The target was a YraN family protein from an unclassified Acidimicrobium, or possibly one domain of that protein. Its binding site consisted mainly of β-strands and neighboring loops, with hydrophobic side chains alongside charged ones. The starting design was a helical minibinder of 71 residues.

Target sequence: MVARNFRSKRGELDVVLIHGTVLVVCEVKARANNAFGFAAEAVTPAKQVKVRRATFDFVEHLRAHDAALHARIRSTRFDVATITGVQLEVLSNAF

Starting binder sequence: SVRRGYRELIRRTKDEYDKALLTAFVDMQIEKAVAAILGDPEGIRRAEDRYYDTATRIRENRKRRQRRRSQ

Here is the predicted structure of the unmutated complex.
Amino acid sequence: MVARNFRSKRGELDVVLIHGTVLVVCEVKARANNAFGFAAEAVTPAKQVKVRRATFDFVEHLRAHDAALHARIRSTRFDVATITGVQLEVLSNAF
Amino acid sequence: SVRRGYRELIRRTKDEYDKALLTAFVDMQIEKAVAAILGDPEGIRRAEDRYYDTATRIRENRKRRQRRRSQ
């Protein structure tokens, strides 16, 4: 169960999925020296706040449009996926 | 996020083939993140394979356009 590119006035979520009863929100960032040569974006405290706010907006969107799916969520997890060149690594519960 | 950073880079990139390569790369990484979270290593390989096939096609199209312009 996947939502991609969720947007609200308060922020944007890269990857949102529900795995069992867990809402997984994953920020995807690049490290330095990736294939396209731009510096990695950090997931700063300010960005973490924006992600948490957008996640709240996503959950409210579910409550309004899919109450059964909303009711399945028992916990939320914030992961970070880091791109290095063509490789990707995921750190669960990153913040 | 990578999408925000890449979105700006894609917007500033003028060459259509470079834009397409960047877009395909970002899509691949999002697909890989989903597959990794779901514990689906085959999904990771499929995303990589799709990207390399797409990138090869984009680069070949660029070469054909360049040859026509040089003739």

All structures and binding effects described here were computed, not measured. Each variant carried one substitution and was compared with the parent sequence, the best design up to that point.

The first variant changed binder Arg3 to Tyr. In helix 1, the arginine had contacted target Asn5 and Asp14, hydrogen bonding to the former and to the backbone of the latter. The substitution was predicted to improve binding greatly and was carried forward. Tyrosine lay against the same residues without those hydrogen bonds. A neutral ring may have covered this surface while avoiding repulsion from target Arg4.

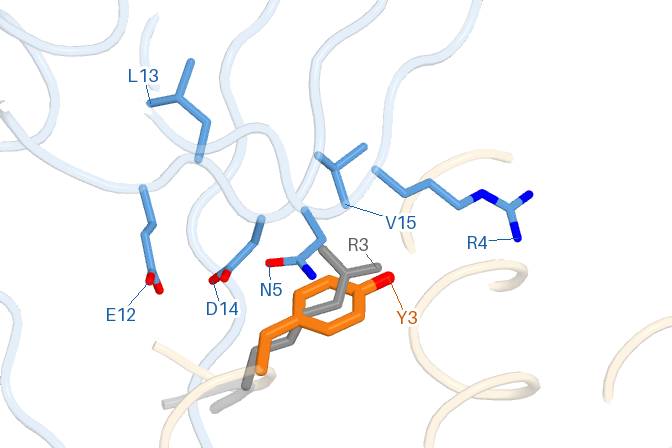
Arg3 to Tyr near target Arg4, Asn5 and Asp14, with the old side chain gray, the new one orange and target residues blue. Each close-up shows one of several predicted models, with close polar atoms joined by dashes; the text follows the consensus of the predictions, so the two can differ.

In helix 2, binder Gln29 touched target Ile83 and Leu88 and hydrogen bonded to the Val86 backbone. Gln29 to Tyr was computed to be unfavorable. The tyrosine kept the Ile83 contact and bonded to the Gly85 backbone instead, but binder Phe25 and Lys32 lost contacts in this region, suggesting that the ring crowded its neighbors.

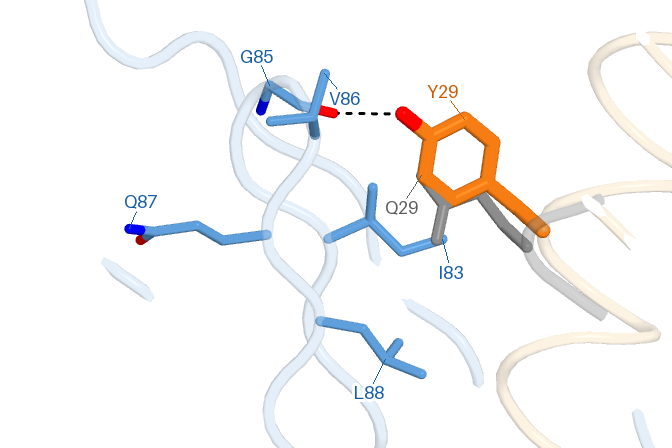
Gln29 to Tyr beside target Ile83, Gly85, Val86 and Leu88.

The same glutamine, with its contacts to target Ile83, Val86 and Leu88, was next changed to Ala. This variant was predicted to bind more tightly and became the parent sequence. Alanine only grazed target Val28, Ala30 and Ile83, but binder Ser1 and Tyr6 gained hydrogen bonds to target Glu27 and the Ala30 backbone, respectively. A small, helix-favoring residue probably let the binder settle into a better fit.

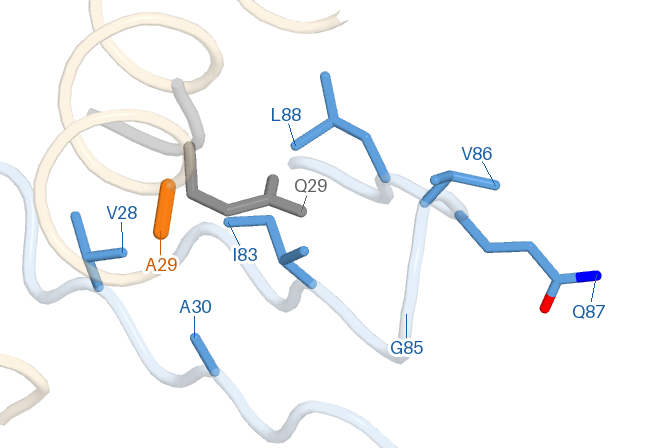
Gln29 to Ala among target Val28, Ala30, Ile83 and Val86.

Ser1 to Glu altered the binder's N-terminal residue, which hydrogen bonded to target Asp14 and, through its backbone, to Glu27. The result was inferior by the score. Glutamate formed a salt bridge with target Lys29 but sat close to Glu27, where repulsion may have outweighed that gain.

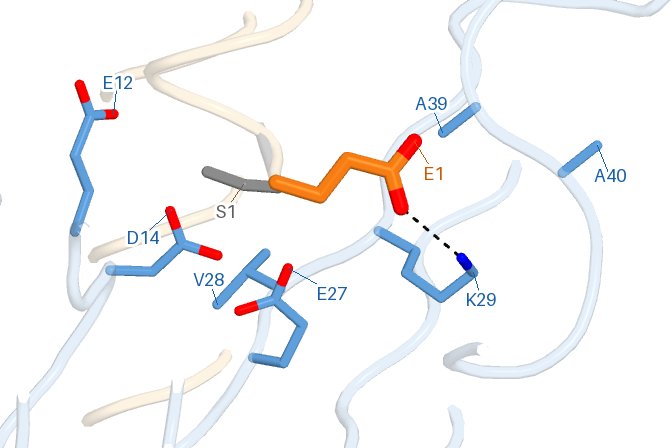
Ser1 to Glu near target Asp14, Glu27 and Lys29.

Binder Phe25, in helix 2, now rested against target Ala30, Arg31 and Ala32. Replacing it with Leu was predicted to impair binding severely. Leucine made only a glancing contact with target Gly85, and the bond from binder Tyr6 to the Ala30 backbone disappeared. The smaller side chain apparently could not span the surface reached by the ring.

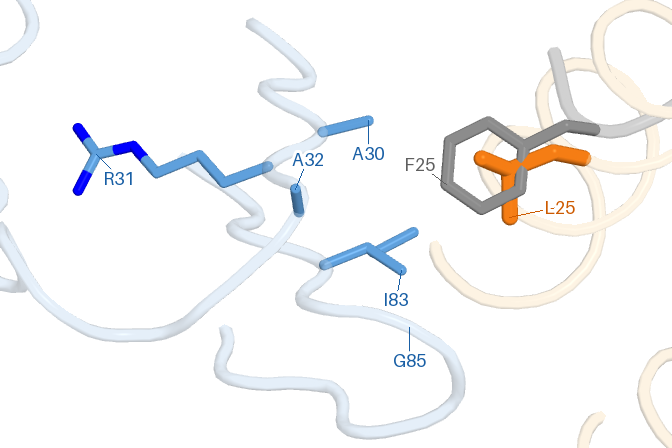
Phe25 to Leu near target Ala30, Arg31, Ala32 and Gly85.

Tyr52 to Phe removed a hydroxyl from a residue in binder helix 3 that touched target Val86. Predicted binding was essentially unchanged, and the parent sequence was kept. Phenylalanine had no persistent target contact, implying that this one mattered little.

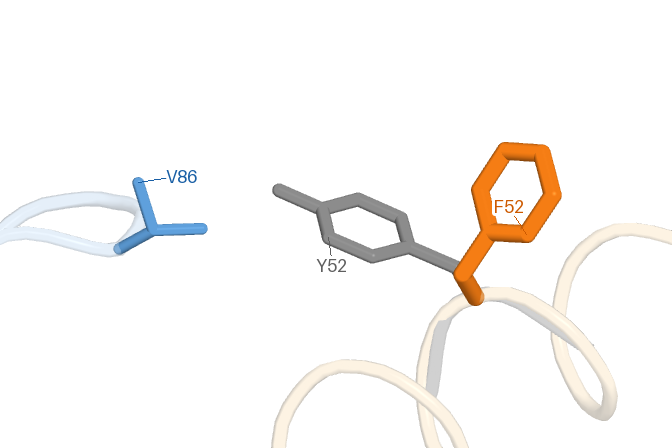
Tyr52 to Phe near target Val86.

Binder Tyr3, which in the parent sequence covered target Arg4, Asn5 and Asp14, was changed to Glu. The variant was predicted to bind more weakly. Glutamate kept these contacts and added a salt bridge to Arg4, but the bridge between binder Arg7 and target Glu12 was lost. The new charge pair seemed a poor exchange for the ring, perhaps because Asp14 was also close.

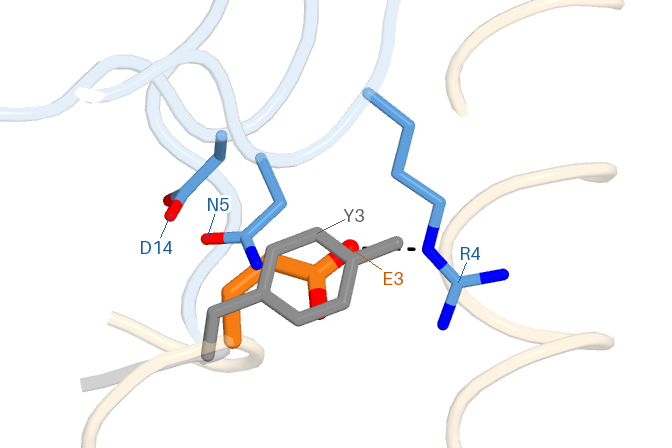
Tyr3 to Glu beside target Arg4, Asn5 and Asp14.

Glu48 to Arg reversed a charge in binder helix 3, at a residue that just brushed target Val86. The variant was about equal by the score and was not adopted. Arginine made no lasting contact with the target, consistent with a peripheral position.

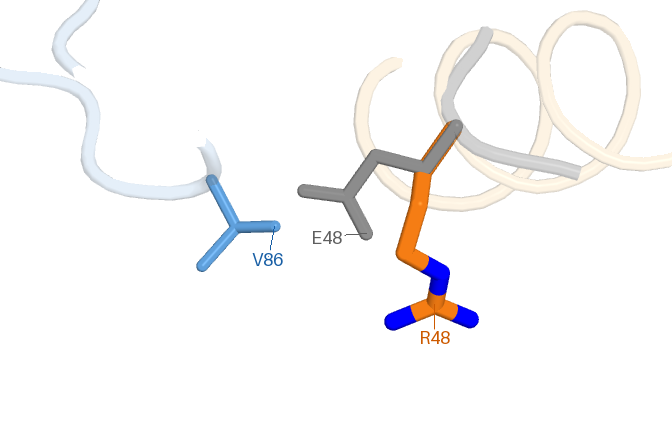
Glu48 to Arg near target Val86.

Phe25 to Met placed a flexible chain where the binder's ring met target Ala30, Arg31 and Ala32. The substitution was computed to be unfavorable. Methionine found no stable contact, and binder Tyr6 again lost its bond to Ala30, suggesting that hydrophobicity alone was insufficient.

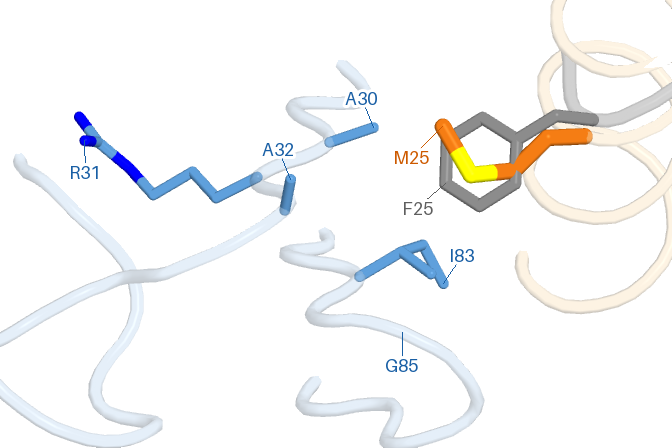
Phe25 to Met near target Ala30, Arg31 and Ala32.

Tyr3 to Asp introduced a short acidic side chain at the binder's contact with target Arg4, Asn5 and Asp14. This was predicted to impair binding. In a shifted pose, aspartate left that patch and only skimmed target Val28, while binder Ser1 lost its bond to Glu27. Without the ring, the start of helix 1 appeared less well anchored.

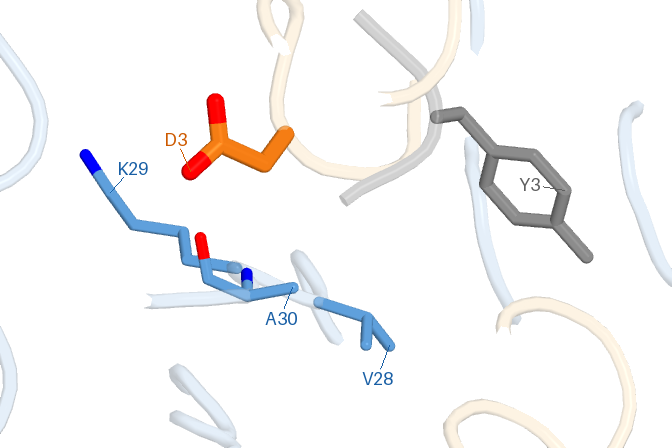
Tyr3 to Asp near target Val28, Lys29 and Ala30, with the old binder laid onto the new pose.

Another variant replaced binder Phe25, the partner of target Ala30 through Ala32, with Ile. It was inferior by the score. Isoleucine did not engage the target consistently, and the bond from binder Tyr6 was lost once more. Like leucine and methionine, it probably lacked the breadth of an aromatic ring.

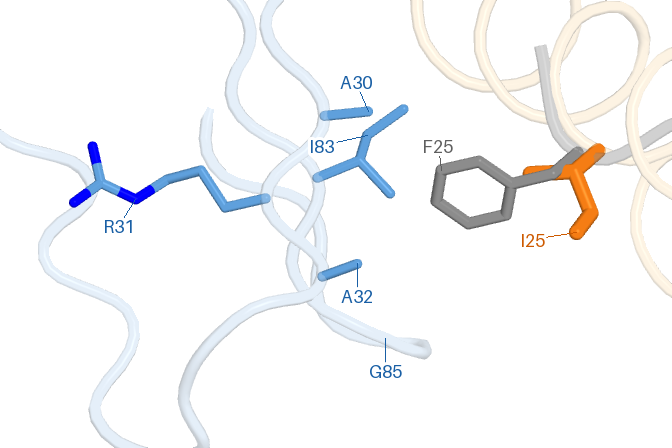
Phe25 to Ile near target Ala30, Arg31 and Ala32.

Binder Tyr52, adjacent to target Val86, was then changed to Thr. Computed binding stayed about the same, and tyrosine was retained. Threonine lost the contact, further evidence that the ring there contributed little.

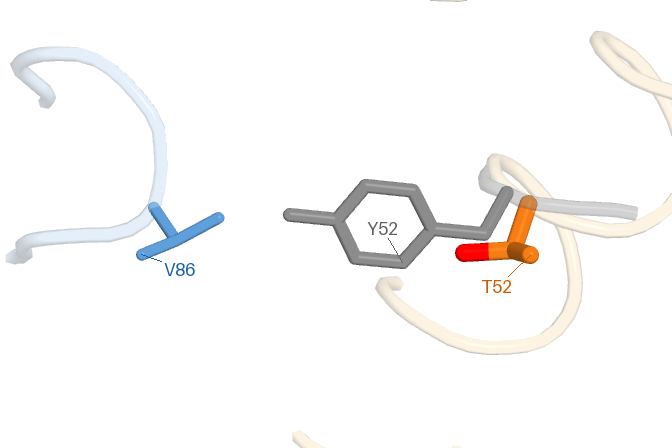
Tyr52 to Thr near target Val86.

In helix 1, binder Arg7 formed a salt bridge with target Glu12 while lying close to the target's own Arg7. Changing it to Tyr gave a variant predicted to bind more weakly. Tyrosine made only light contact with target Asn5 and Arg7. Although binder Arg4 now paired with Glu12, the original bridge was apparently worth more than relief from the like charge.

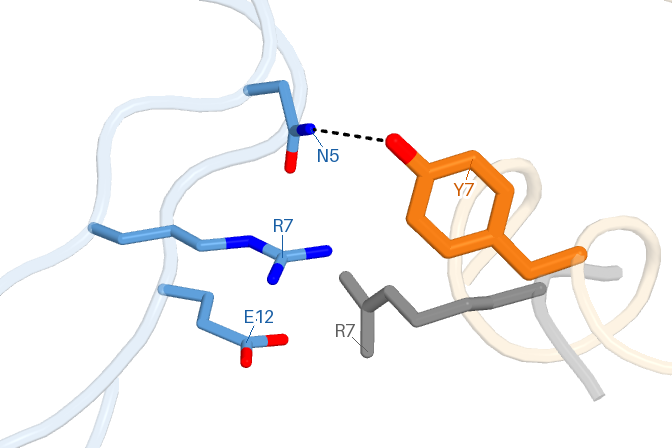
Arg7 to Tyr near target Asn5, Arg7 and Glu12.

Tyr3 to Lys returned a positive charge to the binder position facing target Arg4, Asn5 and Asp14. The substitution was computed to be strongly unfavorable. Lysine held no regular contact, and the pose shifted, breaking the hydrogen bonds of binder Ser1 and the backbone pairing of binder Val2 with target Val28. Both basic residues tested here thus fared much worse than tyrosine, possibly through repulsion from target Arg4.

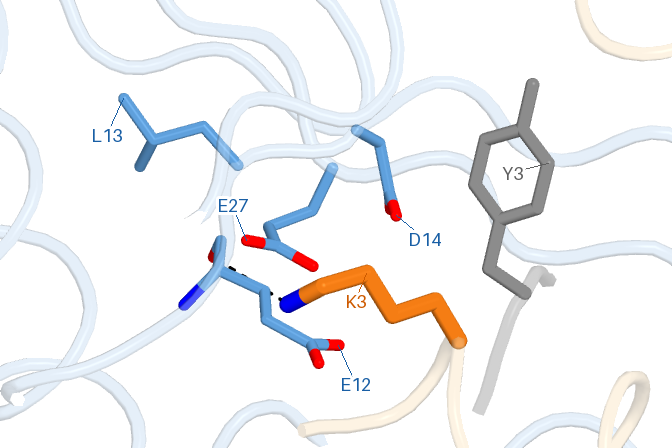
Tyr3 to Lys near target Glu12, Asp14 and Glu27, with the old binder laid onto the new pose.

Met28 to Ala shortened a side chain in binder helix 2 that made marginal contact with target Gly85. The variant was far inferior by the score. Alanine had no sustained target contact, and the links from binder Tyr6 to target Ala30 and binder Ile44 to target Leu88 were lost. Methionine's own contact did not explain so large an effect; it may have supported the binder's fold.

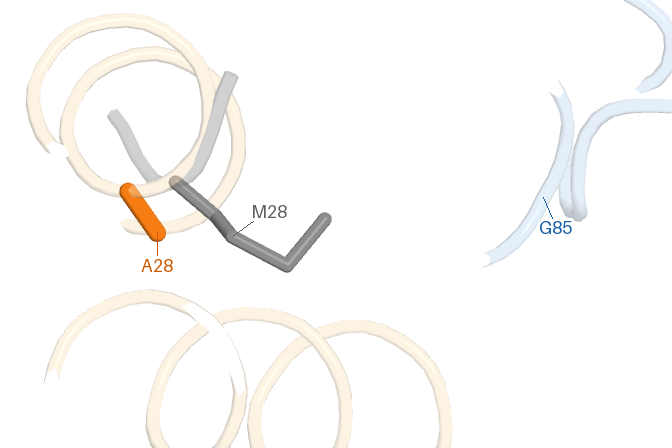
Met28 to Ala near target Gly85.

Binder Val2 lay against target Val28, and their backbones were hydrogen bonded. Val2 to Asn was predicted to impair binding. Asparagine moved to target Lys29 and Ala30, bonding to the Ala30 backbone, while binder Tyr3 took over the pairing with Val28. The polar side chain probably suited this hydrophobic spot poorly, shifting the register.

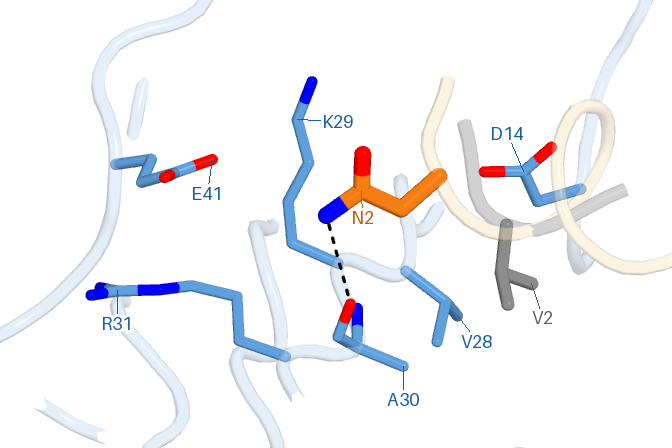
Val2 to Asn near target Val28, Lys29 and Ala30.

Ala29 to Gly removed the binder methyl group that sat lightly against target Val28, Ala30 and Ile83. This variant was predicted to bind much more weakly. Glycine kept only a faint Ile83 contact, and binder Ser1, Tyr6 and Arg7 lost polar interactions. Alanine likely offered a compromise, filling a tight space and stabilizing the helix without the bulk of glutamine or tyrosine.

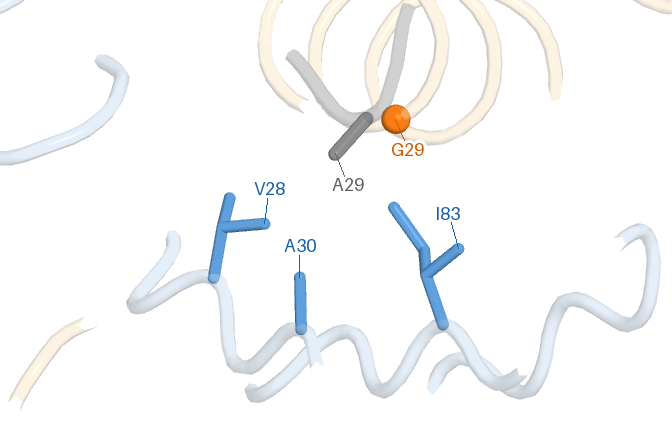
Ala29 to Gly near target Val28, Ala30 and Ile83.

Phe25 to Trp enlarged the binder ring that contacted target Ala30, Arg31 and Ala32. The substitution was computed to be favorable and was retained. Tryptophan touched target Ala30, Phe36, Phe38, Ile83 and Gly85 and hydrogen bonded to the Gly85 backbone. Binder Tyr6 lost its bond to Ala30, as in the other variants at this position, but the broad indole presumably more than compensated by bridging the hydrophobic residues.

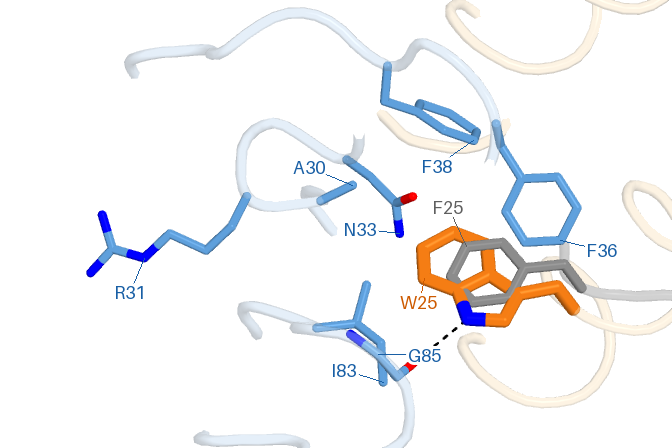
Phe25 to Trp among target Ala30, Phe36, Phe38, Ile83 and Gly85.

The best design combined Arg3 to Tyr, Gln29 to Ala and Phe25 to Trp. It was predicted to bind much more tightly than the starting design, with a confidently modelled interface.

Final binder sequence: SVYRGYRELIRRTKDEYDKALLTAWVDMAIEKAVAAILGDPEGIRRAEDRYYDTATRIRENRKRRQRRRSQ

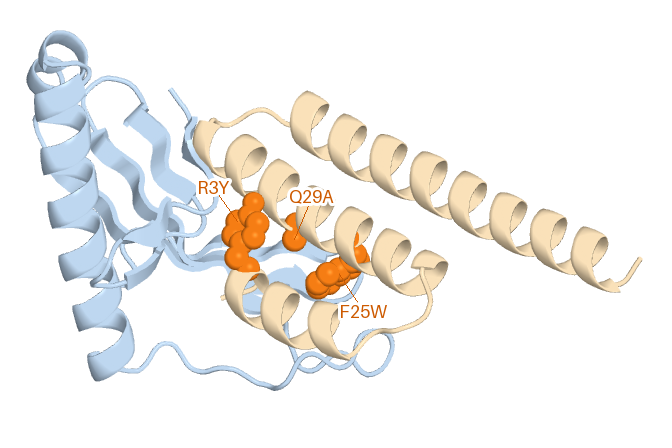
The final complex, with the target pale blue, the binder pale orange and side chains that differ from the start shown as orange spheres.

Overall, the predictions favored a binder with a neutral aromatic residue at position 3, over target Arg4, Asn5 and Asp14, and a large aromatic at position 25, reaching target Phe36, Phe38 and Ile83. They preferred alanine at binder position 29 and supported keeping Ser1 by the target's acidic residues, Val2 against target Val28, Arg7 paired with target Glu12, and Met28. Binder Ile30, Val34, Ile37 and Leu38 covered the target's hydrophobic strands around Val15, Leu17 and Val28, although they were not varied. Binder positions 48 and 52 tolerated the changes tried. The predictions argued against glutamate at position 1, asparagine at 2, either charge at 3, tyrosine at 7, aliphatic side chains at 25, alanine at 28, and both bulk and glycine at 29.